# Mutations in a nanobody against the Toprim domain of ribonuclease M5

The target is the Toprim domain of ribonuclease M5 from Fusobacterium nucleatum subsp. nucleatum: KEVIVVEGKDDISAVKNAVDAEVFQVNGHAVRKNKSIEILKLAYENKGLIILTDPDYAGEEIRKYLCKHFPNAKNAYISRVSGTK

The starting binder is a nanobody (VHH): EVQLVESGGGVVQPGGSLRLSCAASGFTFSRNRMYWYRQAAGIERELIASISRSGNAMYVKSVKGRFTISRDNSENTMYLQMNSLRAEDTGLYYCAKLRADSGGYGFLTGPDELYWGQGTLVTVSS

Folding the sequences together gives this model.
Amino acid sequence: KEVIVVEGKDDISAVKNAVDAEVFQVNGHAVRKNKSIEILKLAYENKGLIILTDPDYAGEEIRKYLCKHFPNAKNAYISRVSGTK
Amino acid sequence: EVQLVESGGGVVQPGGSLRLSCAASGFTFSRNRMYWYRQAAGIERELIASISRSGNAMYVKSVKGRFTISRDNSENTMYLQMNSLRAEDTGLYYCAKLRADSGGYGFLTGPDELYWGQGTLVTVSS
Repeated sequence: KEVIVVEGKDDISAVKNAVDAEVFQVNGHAVRKNKSIEILKLAYENKGLIILTDPDYAGEEIRKYLCKHFPNAKNAYISRVSGTK
Repeated sequence: EVQLVESGGGVVQPGGSLRLSCAASGFTFSRNRMYWYRQAAGIERELIASISRSGNAMYVKSVKGRFTISRDNSENTMYLQMNSLRAEDTGLYYCAKLRADSGGYGFLTGPDELYWGQGTLVTVSS
């Protein structure tokens, strides 16, 4: 069961309600910091990662960065996980 | 006002065991993911284990199978059971939490976003 990495605070509650998985929210500006990568690396090595970002330019930049560090992470694309309708 | 206090360190021979404790106060412990880090002399602190608020553990490869992280939310305490200790496990062990952790997930904003304890020294020597 992979850990989900989400960018954007408005969607984290909806994602947690829609899936039975642990979720980390990243700040796109700060995701490049060493400590953030270490925490995500731990999750990647233990459970794997699913990267779930918005399909806009900012979300794709974050996805590209994370995929560089975590090449076997799975990619999901937002069409809104709607568990809290 | 967040306080994290590690204890249980000591001197042990290779192959021995130690149990570390982290007493937490100043925040809602049961809602926070907790972390153990360690620091050998001349090296940066390294993340070695984490535990979710519900008790799901993750470990780096160098300690997996030898170390067990656990928590007691009623006592606001996290533990690290260290078995089969090796000389390379020598160092200061710190518990940590993200400053911006709410509801079992956190904002990963970088190295300055962690609260740390003072550390407890583990020495593995023959």

The site includes a target strand running through V23, F24 and Q25, the adjoining loop residue E22, and a helical surface bearing I39, L42, A43 and N46. The binder's CDR3 lies along the strand, while CDR1, CDR2 and framework residues meet E22 and the helix. Numbering is sequential along each chain and follows no antibody scheme.

All structures and binding effects described here are computed rather than measured. Each mutant is made from the working design, meaning the best so far, and compared with it.

## M58->Y

The binder's M58, in CDR2, rests against target L42, A43, N46 and K47. Does M58->Y raise, lower or preserve binding?

It lowers predicted binding sharply, and M58 stays. The mutant has no reliable modelled pose, so its contacts are unknown. A rigid ring may not fit where a flexible methionine does.

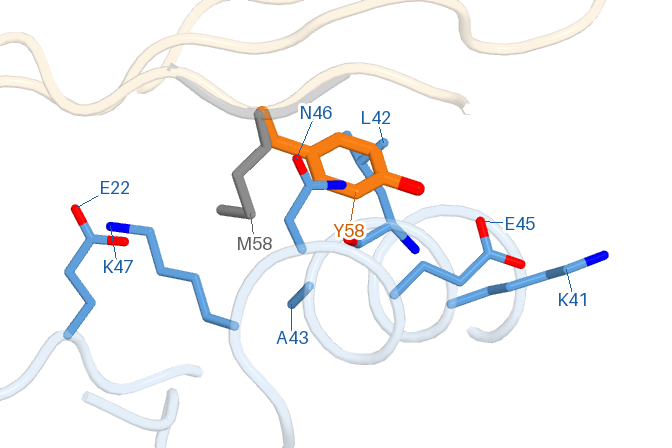
M58->Y near target L42, A43, N46 and K47, with the old side chain gray, the new one orange and target residues blue. In every panel, a dashed line is a polar contact in that particular model; only those that persist from model to model count as bonds in the text.

## T109->Y

In the binder's CDR3, T109 grazes target N27 and A30. Which binds more tightly, the T109->Y mutant or the working design?

Neither: they are predicted to be about equivalent. The tyrosine lies against target Q25 and N27 and hydrogen bonds to Q25, but this may only repay the cost of taking polar groups out of water. T109 is kept.

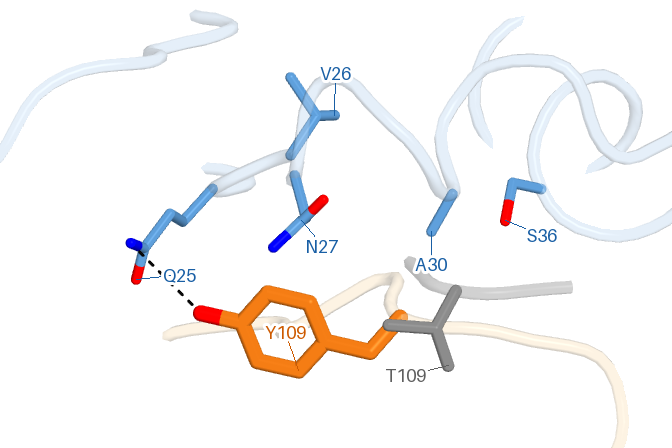
T109->Y with target Q25, N27 and A30.

## Y105->I

The binder's Y105, also in CDR3, leans on target I12, K16 and V23. In which direction, if any, does Y105->I move binding?

No clear shift is predicted. Isoleucine keeps the contacts with I12 and K16 but gives up V23, suggesting that an aromatic ring is dispensable here. The mutation is not adopted.

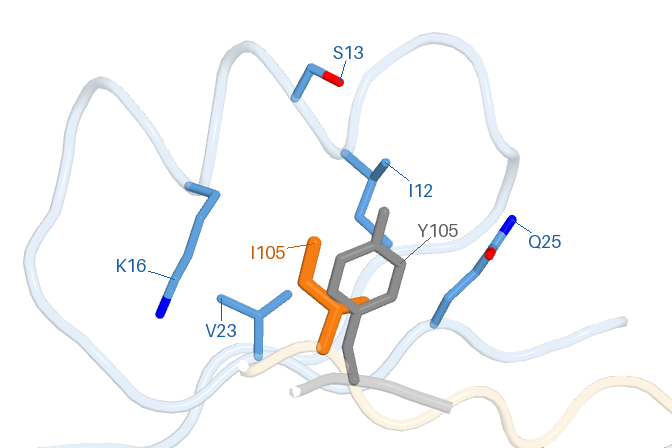
Y105->I beside target I12, K16 and V23.

## Y105->G

Y105->G removes the binder side chain that meets target I12, K16 and V23. Is this likely to reinforce the interaction?

No, predicted binding stays about as it is. Glycine only brushes target V23 and F24. Binder G104 gains a backbone hydrogen bond with V23, while binder S52 loses its hydrogen bond to target E22. The loop may adjust enough to offset the lost packing. Y105 remains.

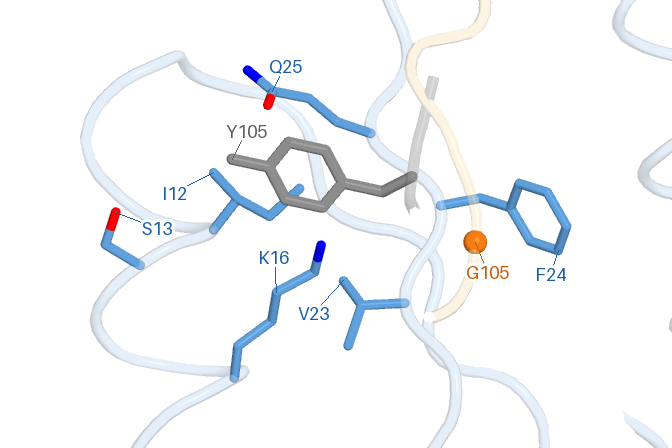
Y105->G with target I12, K16, V23 and F24.

## R53->Y

The binder's R53, in CDR2, has no lasting contact with the target. If we swap in R53->Y, does the binder hold on any differently?

Not really: the modelled hold is much as before. Tyrosine makes no steady contact either, which probably explains why losing the charge matters so little. R53 is retained.

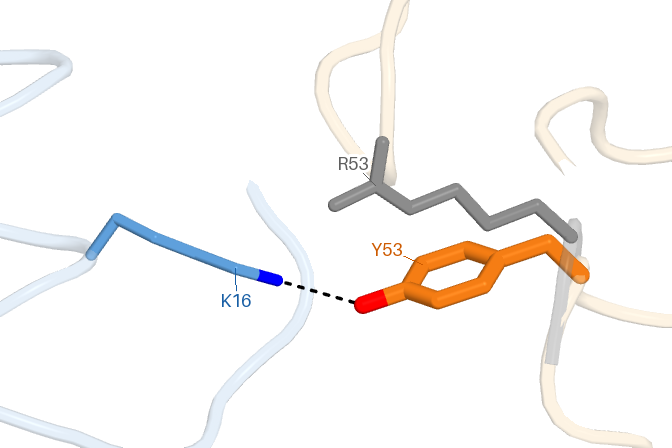
R53->Y with target K16.

## P111->D

Consider P111->D, at a binder CDR3 proline that only skims target K33. Does it raise, lower or preserve binding?

It raises predicted binding, and D111 enters the working design. The aspartate has no steady target contact in this model. Elsewhere, binder L47 gains a backbone hydrogen bond to target E38, and binder L108 loses its packing against target F24. These contacts do not clearly explain the gain, though a freer backbone or a negative charge near target lysines might help.

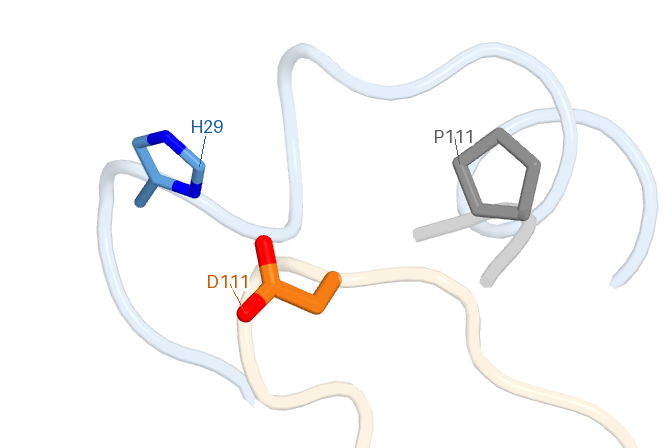
P111->D with target H29.

## M58->Y again

With D111 in place, binder M58 still sits against target L42, A43, N46 and K47. Which binds more tightly now, the M58->Y mutant or the working design?

The working design does, by a wide predicted margin, and it is kept. Again the mutant cannot be placed with confidence, so the change in CDR3 seems to do nothing to accommodate a ring here.

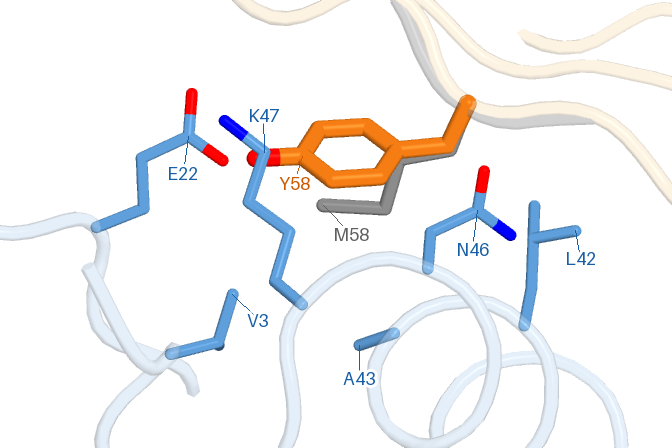
M58->Y among target V3, L42, A43, N46 and K47.

## M58->V

M58->V shortens the binder side chain that reaches target L42, A43, N46 and K47. Which way, if any, does binding move?

Predicted binding falls steeply, and the mutation is dropped. No dependable pose emerges. Hydrophobicity alone appears insufficient: valine branches close to the backbone and may lack methionine's reach and flexibility.

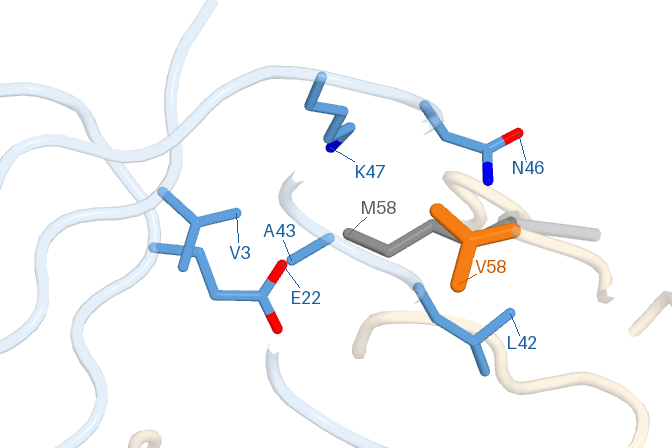
M58->V with target L42, A43, N46 and K47.

## Y105->F

Y105->F takes the hydroxyl off the binder ring that contacts target I12, K16 and V23. Is the interaction likely to be reinforced?

No, it is expected to stay about the same. Phenylalanine meets the same residues, and binder L108 regains contact with target F24. As with isoleucine and glycine, this position seems to care little about its side chain. Y105 stays.

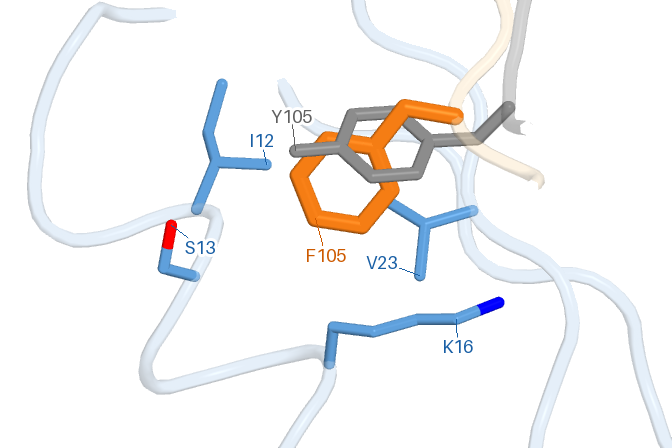
Y105->F beside target I12, K16 and V23.

## G110->R

The binder's G110, in CDR3, lightly touches target A30 and K33. If we swap in G110->R, does the binder hold on any differently?

Yes, it is predicted to lose much of its hold, so G110 is kept. Without a trustworthy pose, the cause is uncertain. Arginine may crowd the site, be repelled by target lysines, or disturb a backbone shape that needs glycine.

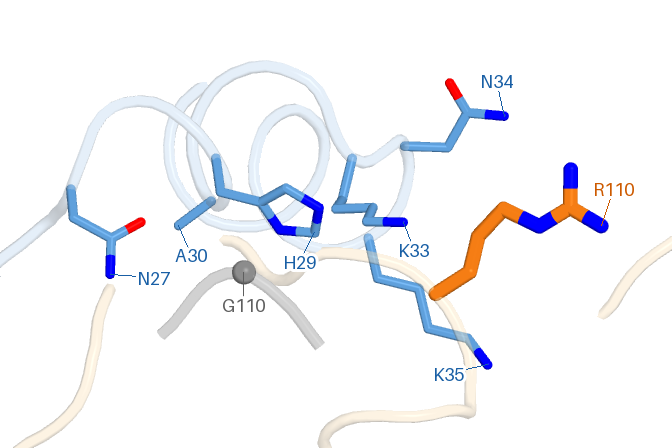
G110->R near target H29, A30, K33 and K35.

## G106->I

The binder's G106, in CDR3, hydrogen bonds backbone to backbone with target Q25. Does G106->I raise, lower or preserve binding?

It roughly preserves predicted binding and is not carried forward. Isoleucine keeps the backbone bond and adds packing against target F24. However, binder S52 loses its hydrogen bond to target E22, and binder Y105 comes away from target V23. The gain and losses may cancel.

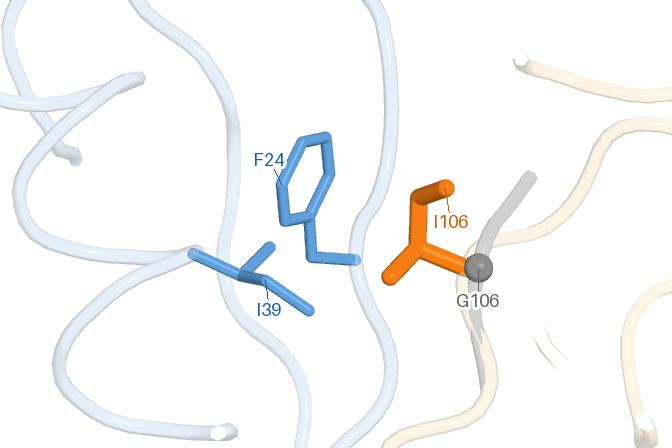
G106->I with target F24 and I39.

## T109->Y again

In the design carrying D111, binder T109 still makes only glancing contact with target N27 and A30. Which binds more tightly, the T109->Y mutant or the working design?

Neither has a clear computed advantage, so T109 stays. This time tyrosine merely brushes target Q25, N27 and A30. Binder G106 gains a backbone hydrogen bond with target V23, and binder L108 takes over from binder R33 in contacting target F24. Position 109 appears peripheral.

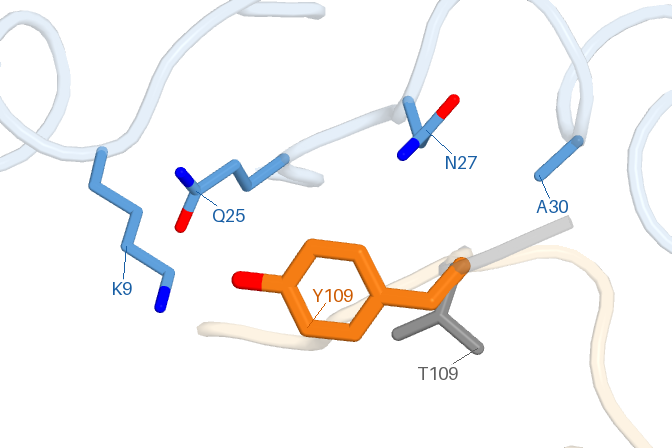
T109->Y near target K9, Q25, N27 and A30.

## F107->V

The binder's F107, in CDR3, lies against target Q25. For F107->V, what is the direction of any change in binding?

Upward: predicted binding improves, and V107 joins D111 in the working design. Valine still contacts Q25. Binder G106 gains a backbone hydrogen bond with target V23, and binder D111 gains a hydrogen bond to target H29. Target F24 now meets binder L108 instead of R33.

Valine favors an extended backbone and may help the loop settle along the target strand. This is tentative, since several of the same shifts accompany T109->Y without benefit.

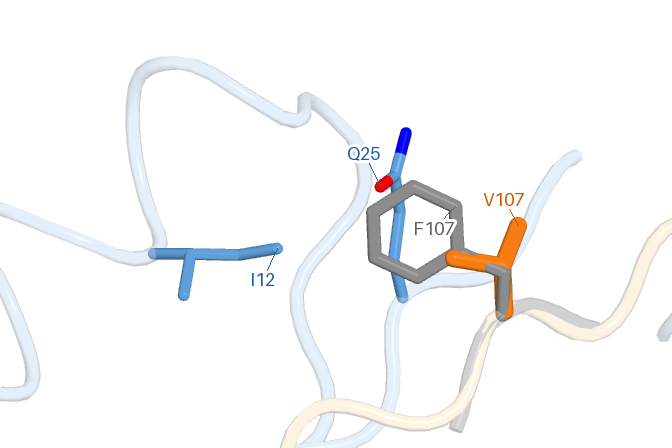
F107->V with target I12 and Q25.

## D111->A

The binder's D111 now rests against target H29 and hydrogen bonds to it. Is D111->A likely to reinforce the interaction?

No, it is predicted to undermine it, and D111 is retained. Alanine loses the H29 contacts and only grazes target K33. This suggests that aspartate contributes something of its own, beyond replacing proline.

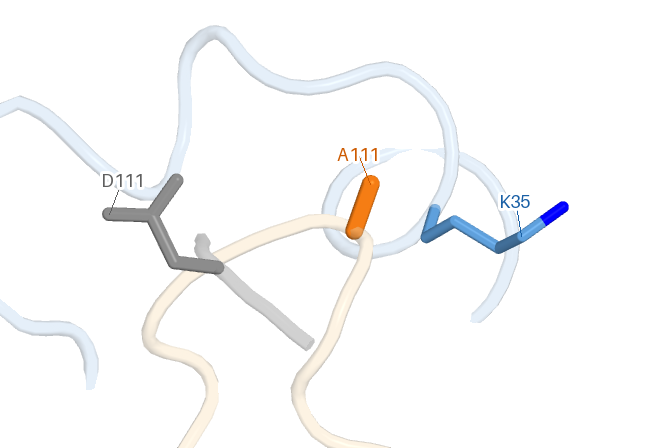
D111->A with target K35.

## N56->R

The binder's N56, in CDR2, makes no consistent contact with the target. If we swap in N56->R, does the hold change?

Yes, the predicted hold is far weaker, and N56 stays. Arginine reaches target E22, and binder R33 regains contact with target F24, neither of which explains the loss. A long, charged side chain might disturb CDR2 or its neighbors.

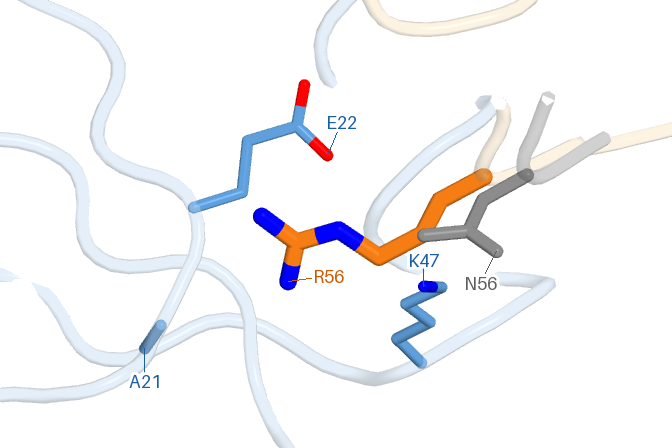
N56->R near target A21, E22 and K47.

## M58->F

Consider M58->F, at the binder methionine nestled against target L42, A43, N46 and K47. Does it raise, lower or preserve binding?

It greatly lowers predicted binding and is discarded. The model finds no convincing pose. Phenylalanine has no hydroxyl, so tyrosine's polarity is unlikely to be the whole problem. Together with valine, the rings suggest a need for a long, slender, flexible side chain.

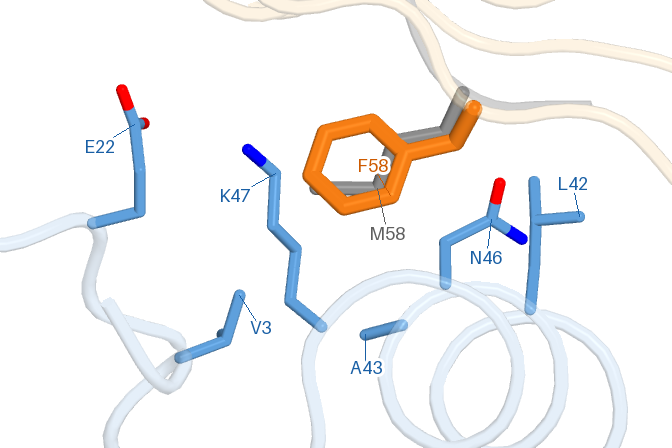
M58->F among target L42, A43, N46 and K47.

## G106->Y

The backbone of binder G106 now hydrogen bonds with those of target V23 and Q25. In which direction, if any, does G106->Y move binding?

Predicted binding rises greatly, and Y106 is carried forward. Tyrosine keeps the backbone bonds, lies against target E22 and F24, and hydrogen bonds to E22. Binder G104 also gains a backbone hydrogen bond with target V23.

A ring with a polar tip plausibly suits this pairing of aromatic and acidic neighbors. Isoleucine also reaches F24 yet brings no gain, although it is tested before V107 is present, so the comparison is imperfect.

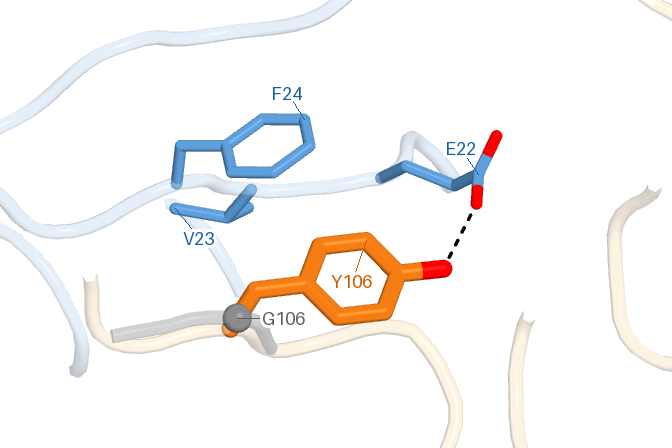
G106->Y beside target E22, V23 and F24.

## D111->K

In the working design, binder D111 touches and hydrogen bonds to target H29, and also forms a salt bridge with target K33. Which binds more tightly, the D111->K mutant or the working design?

The working design is predicted to, so it is kept. Lysine makes no stable target contact. Reversing the charge removes the salt bridge and probably introduces repulsion from K33.

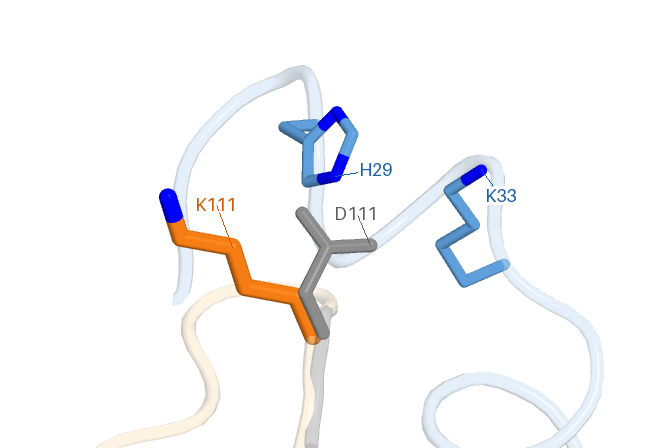
D111->K with target H29 and K33.

## The design with P111->D, F107->V and G106->Y

The best design overall carries these three mutations: EVQLVESGGGVVQPGGSLRLSCAASGFTFSRNRMYWYRQAAGIERELIASISRSGNAMYVKSVKGRFTISRDNSENTMYLQMNSLRAEDTGLYYCAKLRADSGGYYVLTGDDELYWGQGTLVTVSS

It is predicted to bind far better than the starting nanobody, and its interface is modelled with confidence.

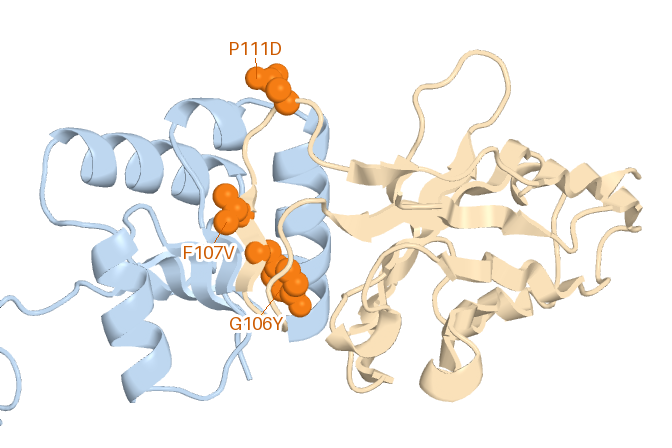
The whole final complex, with the target pale blue, the binder pale orange and the side chains that differ from the start as orange spheres.

## What does this target want from a binder?

The predictions favor a CDR3 that pairs with the target strand, using the backbones of binder G104, Y106 and L108 to hydrogen bond with target V23 and Q25. Within that loop, they favor tyrosine at 106 to reach target E22 and F24, compact valine over phenylalanine at 107, and acidic aspartate at 111 facing target H29 and K33.

Against the helix, they favor slender methionine at binder position 58. Binder Y35, L47 and L108 supply hydrophobic packing around target I39, and binder R33 forms a salt bridge with target E22, though no mutant tests these residues.

Binder positions 53, 105 and 109 tolerate the replacements tried, without predicted gain. The changes to avoid, by these predictions, are aromatic rings or valine at 58, arginine at 56 or 110, and alanine or lysine at 111.